Engineer: The target is an AP2 domain-containing protein from Micromonospora, possibly a single domain of it, and the binder is a nanobody.

Target sequence: MIVEQHWWNGDRTVRGRRDVYIRTDGQRWEVQAQIGGESGRSRVQECPSRAAATILADAWRGNHPAWRELPH

Starting nanobody: QVQLQESGGGLVQPGGSLRLSCAASGDISNIALIGWYRQSPGKQRELVATISSNGKARHVYSVKGRFTISRENAKNAWYLQMNSLKPEDTGVYYCHAFDFEEPESWGQGTQVTVSS

Modelled complex:
Amino acid sequence: MIVEQHWWNGDRTVRGRRDVYIRTDGQRWEVQAQIGGESGRSRVQECPSRAAATILADAWRGNHPAWRELPH
Amino acid sequence: QVQLQESGGGLVQPGGSLRLSCAASGDISNIALIGWYRQSPGKQRELVATISSNGKARHVYSVKGRFTISRENAKNAWYLQMNSLKPEDTGVYYCHAFDFEEPESWGQGTQVTVSS
Repeated sequence: MIVEQHWWNGDRTVRGRRDVYIRTDGQRWEVQAQIGGESGRSRVQECPSRAAATILADAWRGNHPAWRELPH
Repeated sequence: QVQLQESGGGLVQPGGSLRLSCAASGDISNIALIGWYRQSPGKQRELVATISSNGKARHVYSVKGRFTISRENAKNAWYLQMNSLKPEDTGVYYCHAFDFEEPESWGQGTQVTVSS
């Protein structure tokens, strides 16, 4: 699985950091919510398409304006 | 911890309608997002619609214009209105509560069968 898109909530503290990823292997799609950076914990939801993953990733980021897309 | 219970499923002919309900109990103050998912036999569970705590609804393209997610004014129930049902909509429908900070919660599911 490769990272297709990545967002970060802009929080520079380990405890406050949240990331959202869209991952794919070309057929399967996942959305990952990451708490506390790379050593933290995560939740993953499988999606049948890029379109569904995009909708879910937007929903998990919510209405907080601090989210920014990062290069991957 | 939040507990979720779905209801409203059943057998319906193509073109028919159903309204699913999701009732929440426990500590509902931390629900950031409610979603409806469905699972057809032999397939993975897939997103259908979500609604955020601020009332913003999102629907996947396959149900847009046919399904509507909504929230009860009392903040402890959510609905999925399903119109123009097709055989492809058959599956077990699950309510899901998401928050970044809390363990996620799933309901036990309600069966929807669309068959002539």

What does the site look like?

Analyst: It has a helical part, including target Ile55, Leu56, Asp58, Ala59 and Trp60, and strands that mix nonpolar Val20, Ala33 and Ile35 with Arg18, Arg41 and Arg43. The nanobody's CDR1 and CDR2 loops and part of its framework meet the helix, while CDR3 lies along the strands. Numbering is sequential along each chain. Every structure and binding effect here is a prediction, and none of these nanobodies has been made or tested.

Engineer: What does threonine in place of Ser52 do in CDR2?

Analyst: It is predicted to weaken binding. Serine has no steady contact, and threonine only grazes target Ala59. Binder Lys56 gains a salt bridge to target Asp58, but binder Arg58 stops packing against Asp58 and Ala59, and framework Gln44 loses its hydrogen bond to the backbone of target Cys47. Those shifts may outweigh so light a touch. The starting design remains the current lead.

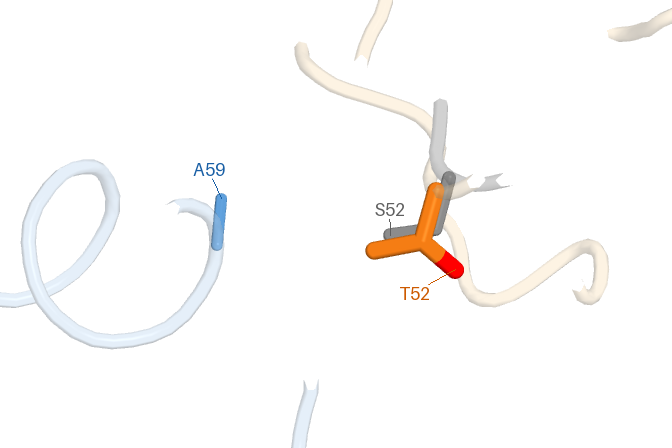
Threonine in place of Ser52 near target Ala59, with the old side chain gray, the new one orange and the target blue. Here and below, any dashes link polar atoms that lie close in one sampled model; the discussion ignores those that don't recur across predictions.

Engineer: And aspartates in place of Phe98 and Pro103, both in CDR3?

Analyst: Computed binding goes down sharply. Phe98 rests against target Ala33 and Trp60, whereas Asp98 forms a salt bridge with target Arg43. Position 103 stays peripheral, and binder Gln44, Thr50 and Tyr61 lose contacts. A charge pair probably cannot replace the aromatic packing, though the two substitutions are not separated.

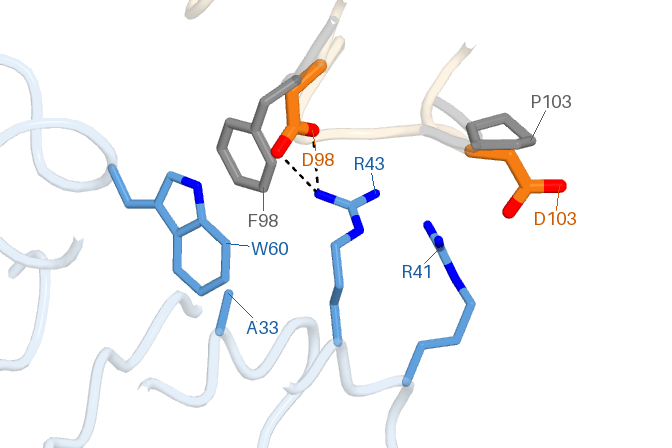
Aspartates in place of Phe98 and Pro103, with target Ala33, Arg41, Arg43 and Trp60.

Engineer: What about glutamate in place of Thr50 and lysine in place of Arg58, in CDR2?

Analyst: That candidate ranks far lower. In the current lead, both positions touch target Ala59, and Arg58 also lies against target Ile55 and pairs with Asp58. The candidate has no reliable pose, so a mismatch between glutamate and this nonpolar and acidic patch is only a guess.

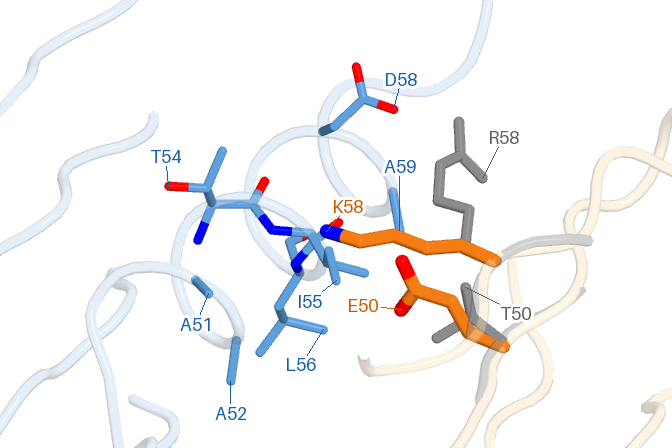
Glutamate in place of Thr50 and lysine in place of Arg58, overlaid on the earlier pose near target Ile55, Asp58 and Ala59.

Engineer: How does glutamate in place of Asp99 fare in CDR3?

Analyst: Predicted binding is much weaker, and the nanobody cannot be placed with confidence. Asp99 bonds to target Arg43 through its backbone, which glutamate also has, so the contacts do not explain the drop.

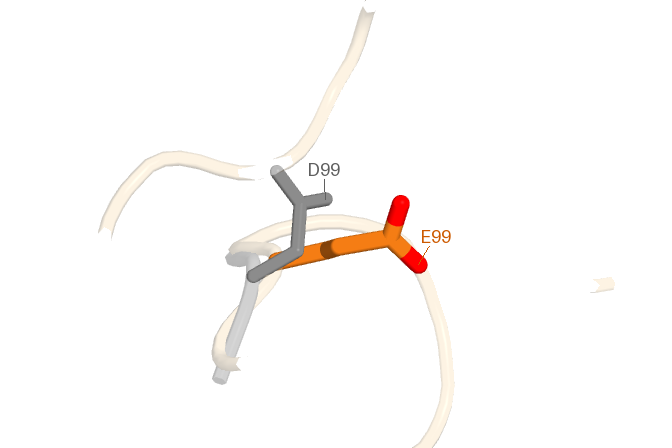
Glutamate in place of Asp99, with no target residue near enough to draw.

Engineer: Suppose CDR2 has arginine in place of Asn54 and leucine in place of Arg58.

Analyst: It is predicted to bind far worse, with no dependable pose. Asn54 only brushes target Asn63. Leucine cannot reproduce Arg58's salt bridge to target Asp58, a plausible cost, but either substitution could contribute.

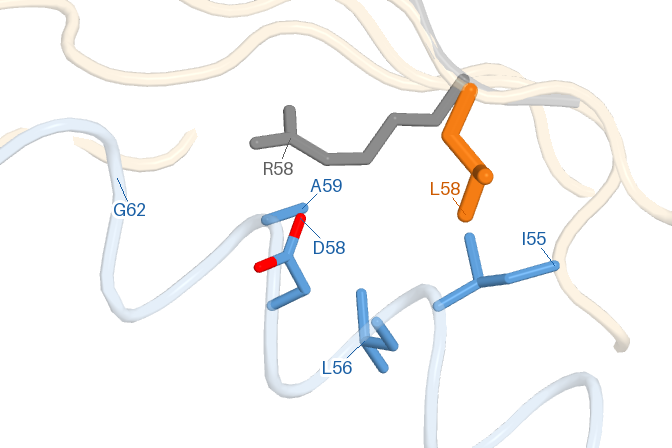
Leucine in place of Arg58, overlaid on the earlier pose near target Ile55, Asp58 and Ala59.

Engineer: And asparagine in place of Arg58, alone?

Analyst: Computed binding falls steeply, and the pose is uncertain. This isolates position 58. Short, neutral asparagine presumably lacks both the reach to cover target Ile55 and the charge to pair with Asp58.

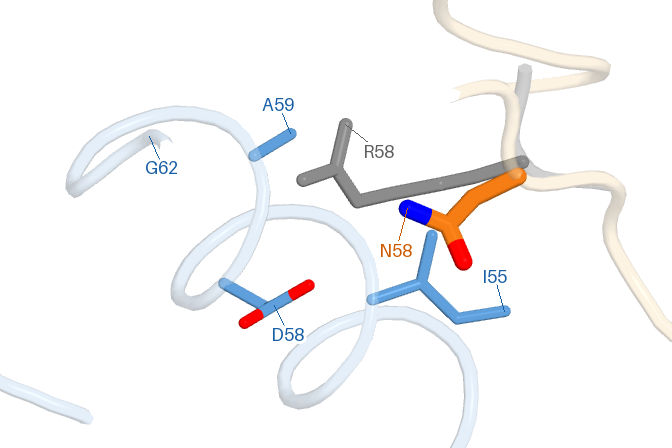
Asparagine in place of Arg58, with target Ile55, Asp58, Ala59 and Gly62.

Engineer: What happens with threonine in place of Asp99?

Analyst: It ranks far lower, without a trustworthy pose. Since both a longer acid and a small neutral residue fare badly, aspartate may help shape CDR3 for its backbone bonds to target Arg43. The contacts alone do not show that.

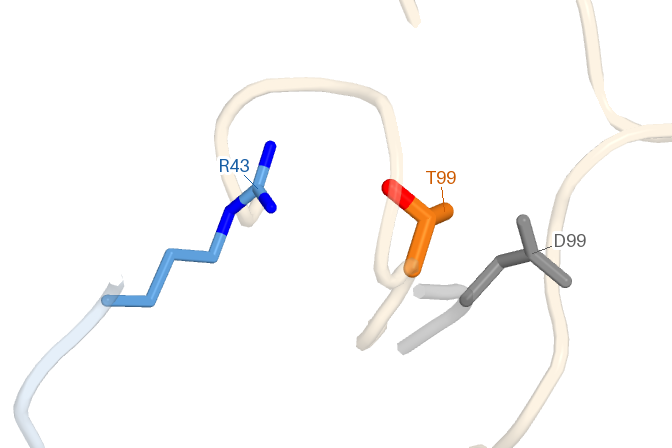
Threonine in place of Asp99, with target Arg43.

Engineer: How about tyrosine in place of Phe100 in CDR3?

Analyst: It is predicted to weaken binding greatly. Phe100 nestles among target Arg18, Val20, Ala33, Ile35 and Trp67. Tyrosine adds a hydroxyl at the ring's tip, which may lack a partner in this largely nonpolar pocket, but its placement is too uncertain to tell.

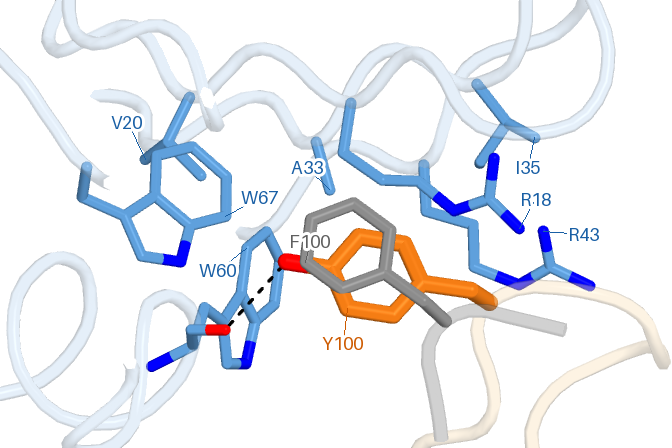
Tyrosine in place of Phe100, with target Arg18, Val20, Ala33, Ile35 and Trp67.

Engineer: And tyrosines in place of Leu33 in CDR1 and Phe98 in CDR3?

Analyst: Predicted binding is far weaker, and no clear pose emerges. Binder Leu33 meets target Ala59, while Phe98 meets target Ala33 and Trp60. Extra bulk and polarity may suit these nonpolar contacts poorly, though neither tyrosine can be singled out.

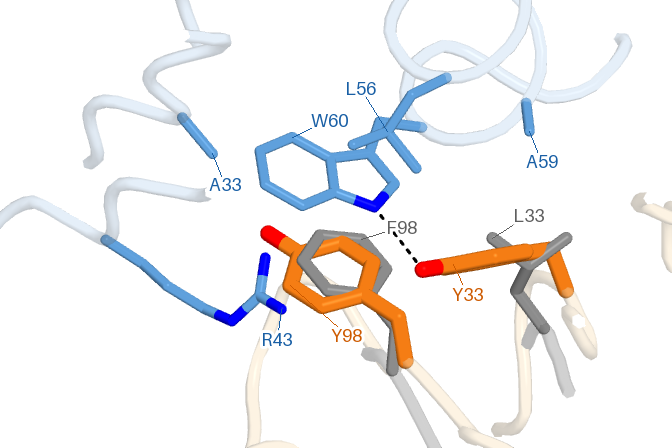
Tyrosines in place of Leu33 and Phe98, with target Ala33, Ala59 and Trp60.

Engineer: What does glycine in place of Thr50 do?

Analyst: Computed binding drops a long way, leaving the pose unresolved. Glycine removes the side chain that touches target Ala59 and makes the backbone more flexible. Either effect could matter.

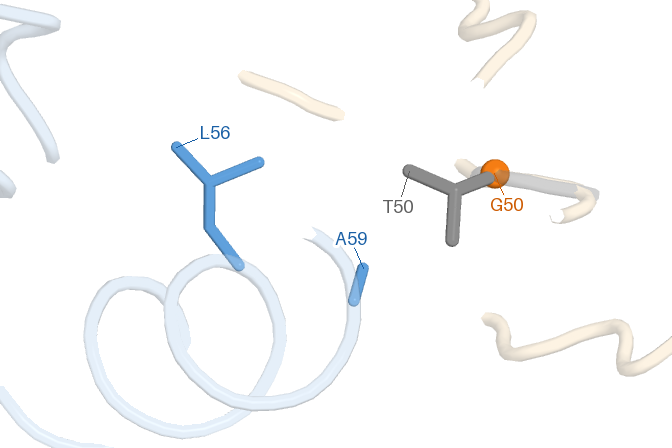
Glycine in place of Thr50, overlaid on the earlier pose near target Leu56 and Ala59.

Engineer: What about isoleucine in place of Ala32 in CDR1, with tryptophan in place of Phe100?

Analyst: The pair is predicted to strengthen binding. Trp100 keeps phenylalanine's pocket contacts and backbone bond to target Arg43, and adds a hydrogen bond to the backbone of target Trp60. Binder Glu101 gains a salt bridge to target Arg41. Tryptophan's broad ring and NH donor seem to suit the pocket, but Ile32, despite having no steady contact, could help indirectly. This becomes the current lead.

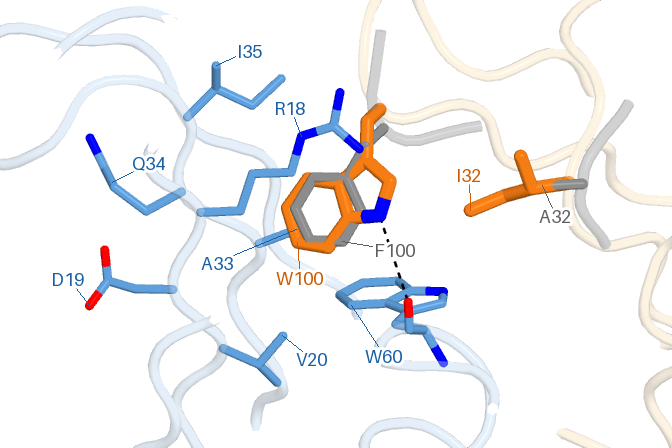
Isoleucine in place of Ala32 and tryptophan in place of Phe100, with target Arg18, Val20, Ile35 and Trp60.

Engineer: From there, what of arginine in place of Ser52 and aspartate in place of Glu102 in CDR3?

Analyst: That candidate is predicted to bind worse. Arg52 bonds to the backbone of target Ala59 and touches Gly62, but Asp102 loses the backbone bond to target Arg43. Packing also disappears between binder Leu47 and target Leu56, and between binder Arg58 and target Asp58 and Ala59. The new contacts apparently do not repay the losses.

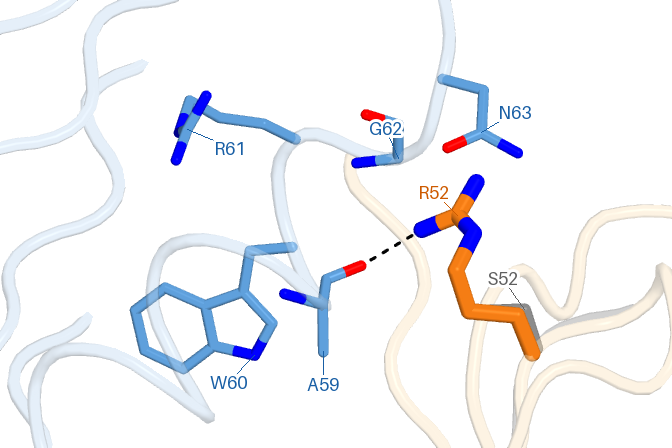
Arginine in place of Ser52, with target Ala59, Gly62 and Asn63.

Engineer: And alanine in place of Leu33, with aspartate in place of Glu104 in CDR3?

Analyst: Computed binding goes up. Alanine still reaches target Ala59, and Asp104 forms a salt bridge with target Arg43, which glutamate only skims. Binder Ile32 now meets target Trp60, Asn54 meets target Asn63, and Lys56 pairs with target Asp58, although binder Arg58 loses some packing. The shorter side chains may let the loops settle closer. Both carry forward into the current lead, with their separate shares unknown.

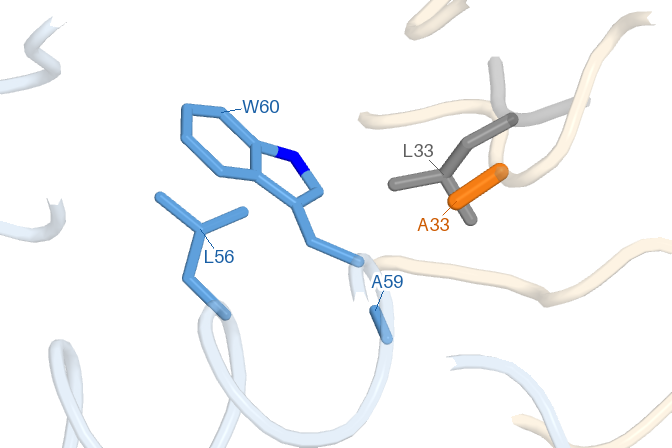
Alanine in place of Leu33, with target Leu56, Ala59 and Trp60.

Engineer: How does valine in place of Ile32 compare?

Analyst: Predicted binding is essentially unchanged. Both branched side chains lie against target Trp60, so isoleucine's extra carbon seems dispensable. The current lead keeps Ile32.

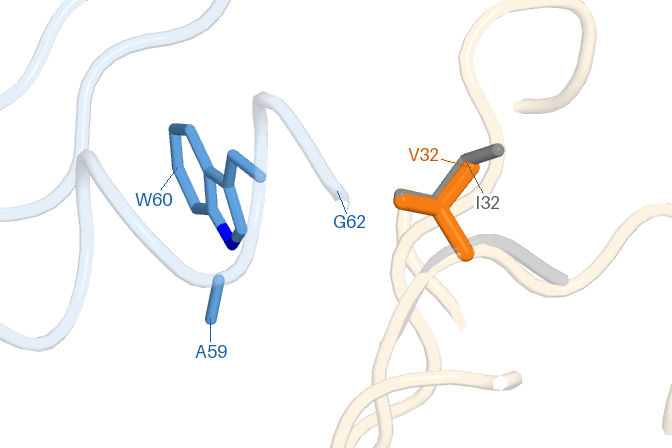
Valine in place of Ile32, with target Ala59, Trp60 and Gly62.

Engineer: What about asparagine in place of Ile32 and proline in place of Phe98?

Analyst: It ranks much lower. Asn32 leaves target Trp60 and only grazes Gly62. Pro98 touches target Ala59 and Trp60 but gives up phenylalanine's contacts with target Ala33 and Arg43, and binder Lys56 loses its salt bridge. Reduced nonpolar coverage or proline's backbone constraint could be responsible.

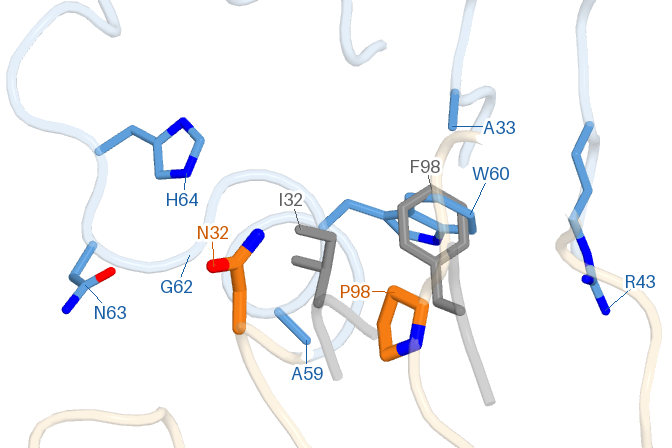
Asparagine in place of Ile32 and proline in place of Phe98, with target Ala33, Arg43, Trp60 and Gly62.

Engineer: And serine in place of the binder's Ala33, with glycine in place of Phe98?

Analyst: This is predicted to bind far worse, and its pose is unreliable. Glycine removes the ring that spans target Ala33, Arg43 and Trp60, while serine adds polarity at the position facing target Ala59. The missing ring is a likely cause, but it is not isolated.

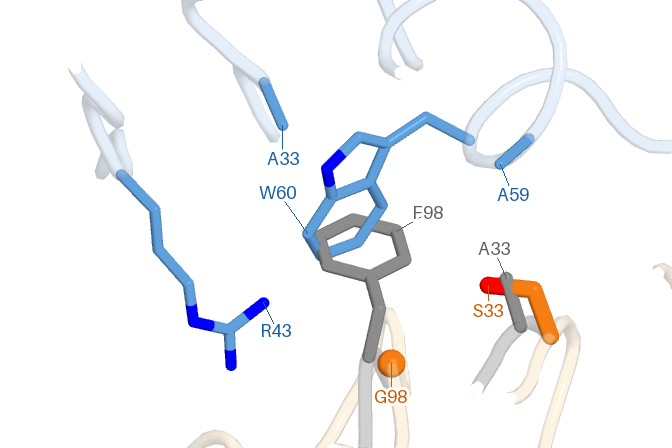
Serine in place of binder Ala33 and glycine in place of Phe98, with target Ala33, Arg43, Ala59 and Trp60.

Engineer: What does threonine in place of Ser52 do in the current lead?

Analyst: Predicted binding is stronger, and the substitution is kept. Threonine settles against target Ala59, where serine has no steady contact, and nothing is lost elsewhere. In the starting design, the same substitution hardly reaches Ala59 and ranks lower. The intervening changes, perhaps the smaller residue at binder position 33, may let its methyl group fit.

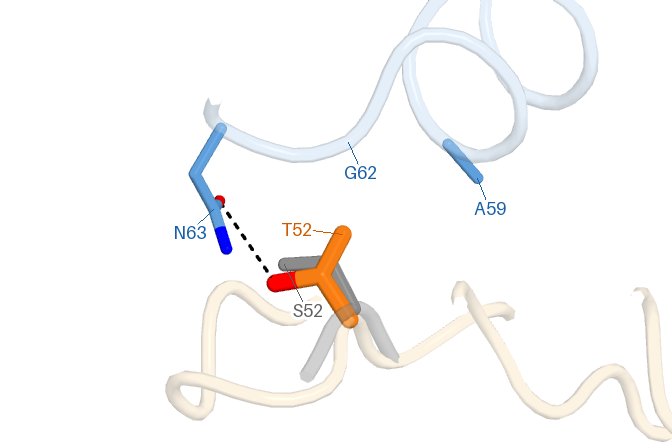
Threonine in place of Ser52, with target Ala59, Gly62 and Asn63.

Engineer: And glycine in place of Asn54?

Analyst: It ranks about the same. Asn54 touches and hydrogen-bonds to target Asn63. Glycine bonds to that residue through its backbone, and binder Lys56 gains a bond to the backbone of target Gly62, which may compensate. Asn54 stays.

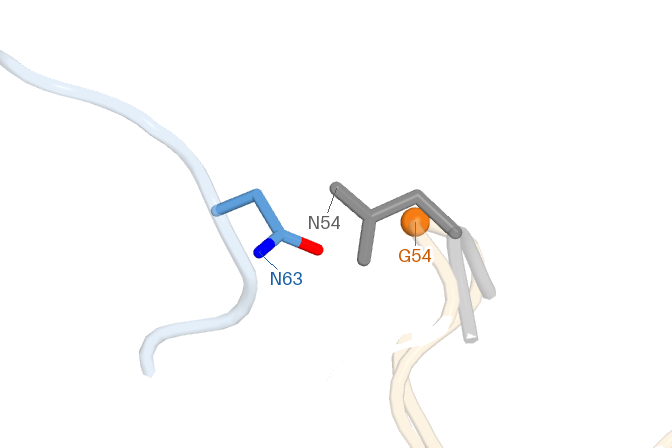
Glycine in place of Asn54, with target Asn63.

Engineer: Which design ranks highest overall?

Analyst: The one carrying Ile32, Ala33, Thr52, Trp100 and Asp104, which is predicted to bind far better than the start and has a confidently modelled interface.

Its sequence is: QVQLQESGGGLVQPGGSLRLSCAASGDISNIIAIGWYRQSPGKQRELVATITSNGKARHVYSVKGRFTISRENAKNAWYLQMNSLKPEDTGVYYCHAFDWEEPDSWGQGTQVTVSS

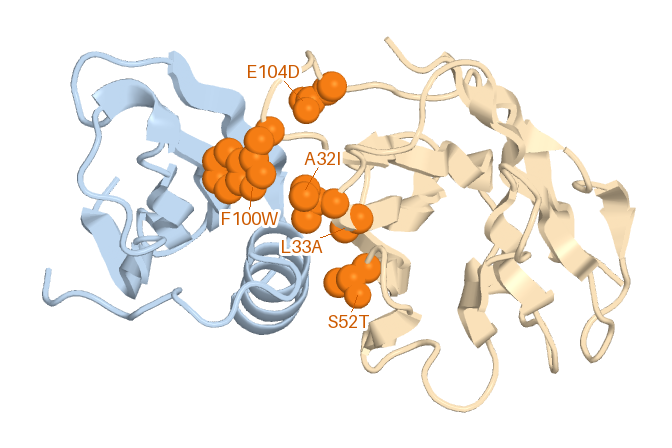
The final complex, with the target pale blue, the binder pale orange and side chains that differ from the start as orange spheres.

Engineer: So what does this target want from a binder?

Analyst: Along the strands, the predictions favor an aromatic, acidic CDR3. Trp100 fills the pocket around target Val20, Ile35 and Trp67, and Phe98 covers target Ala33 and Trp60. Glu101 pairs with target Arg18 and Arg41, and Asp104 with target Arg43, which also bonds to the backbones of binder Asp99 and Glu102.

At the helix, they favor compact side chains around target Ala59, namely binder Ala33, Thr50 and, in this setting, Thr52. Isoleucine or valine at binder position 32 covers target Trp60, and framework Leu47 covers target Ile55 and Leu56. Binder Lys56 and Arg58 supply positive charge for target Asp58.

The predictions argue against tyrosine at binder position 100, glycine at 50, asparagine at 58, and glutamate or threonine at 99. Every candidate that replaces Phe98 also ranks far lower, though always alongside another substitution, so keeping that phenylalanine is the safer choice.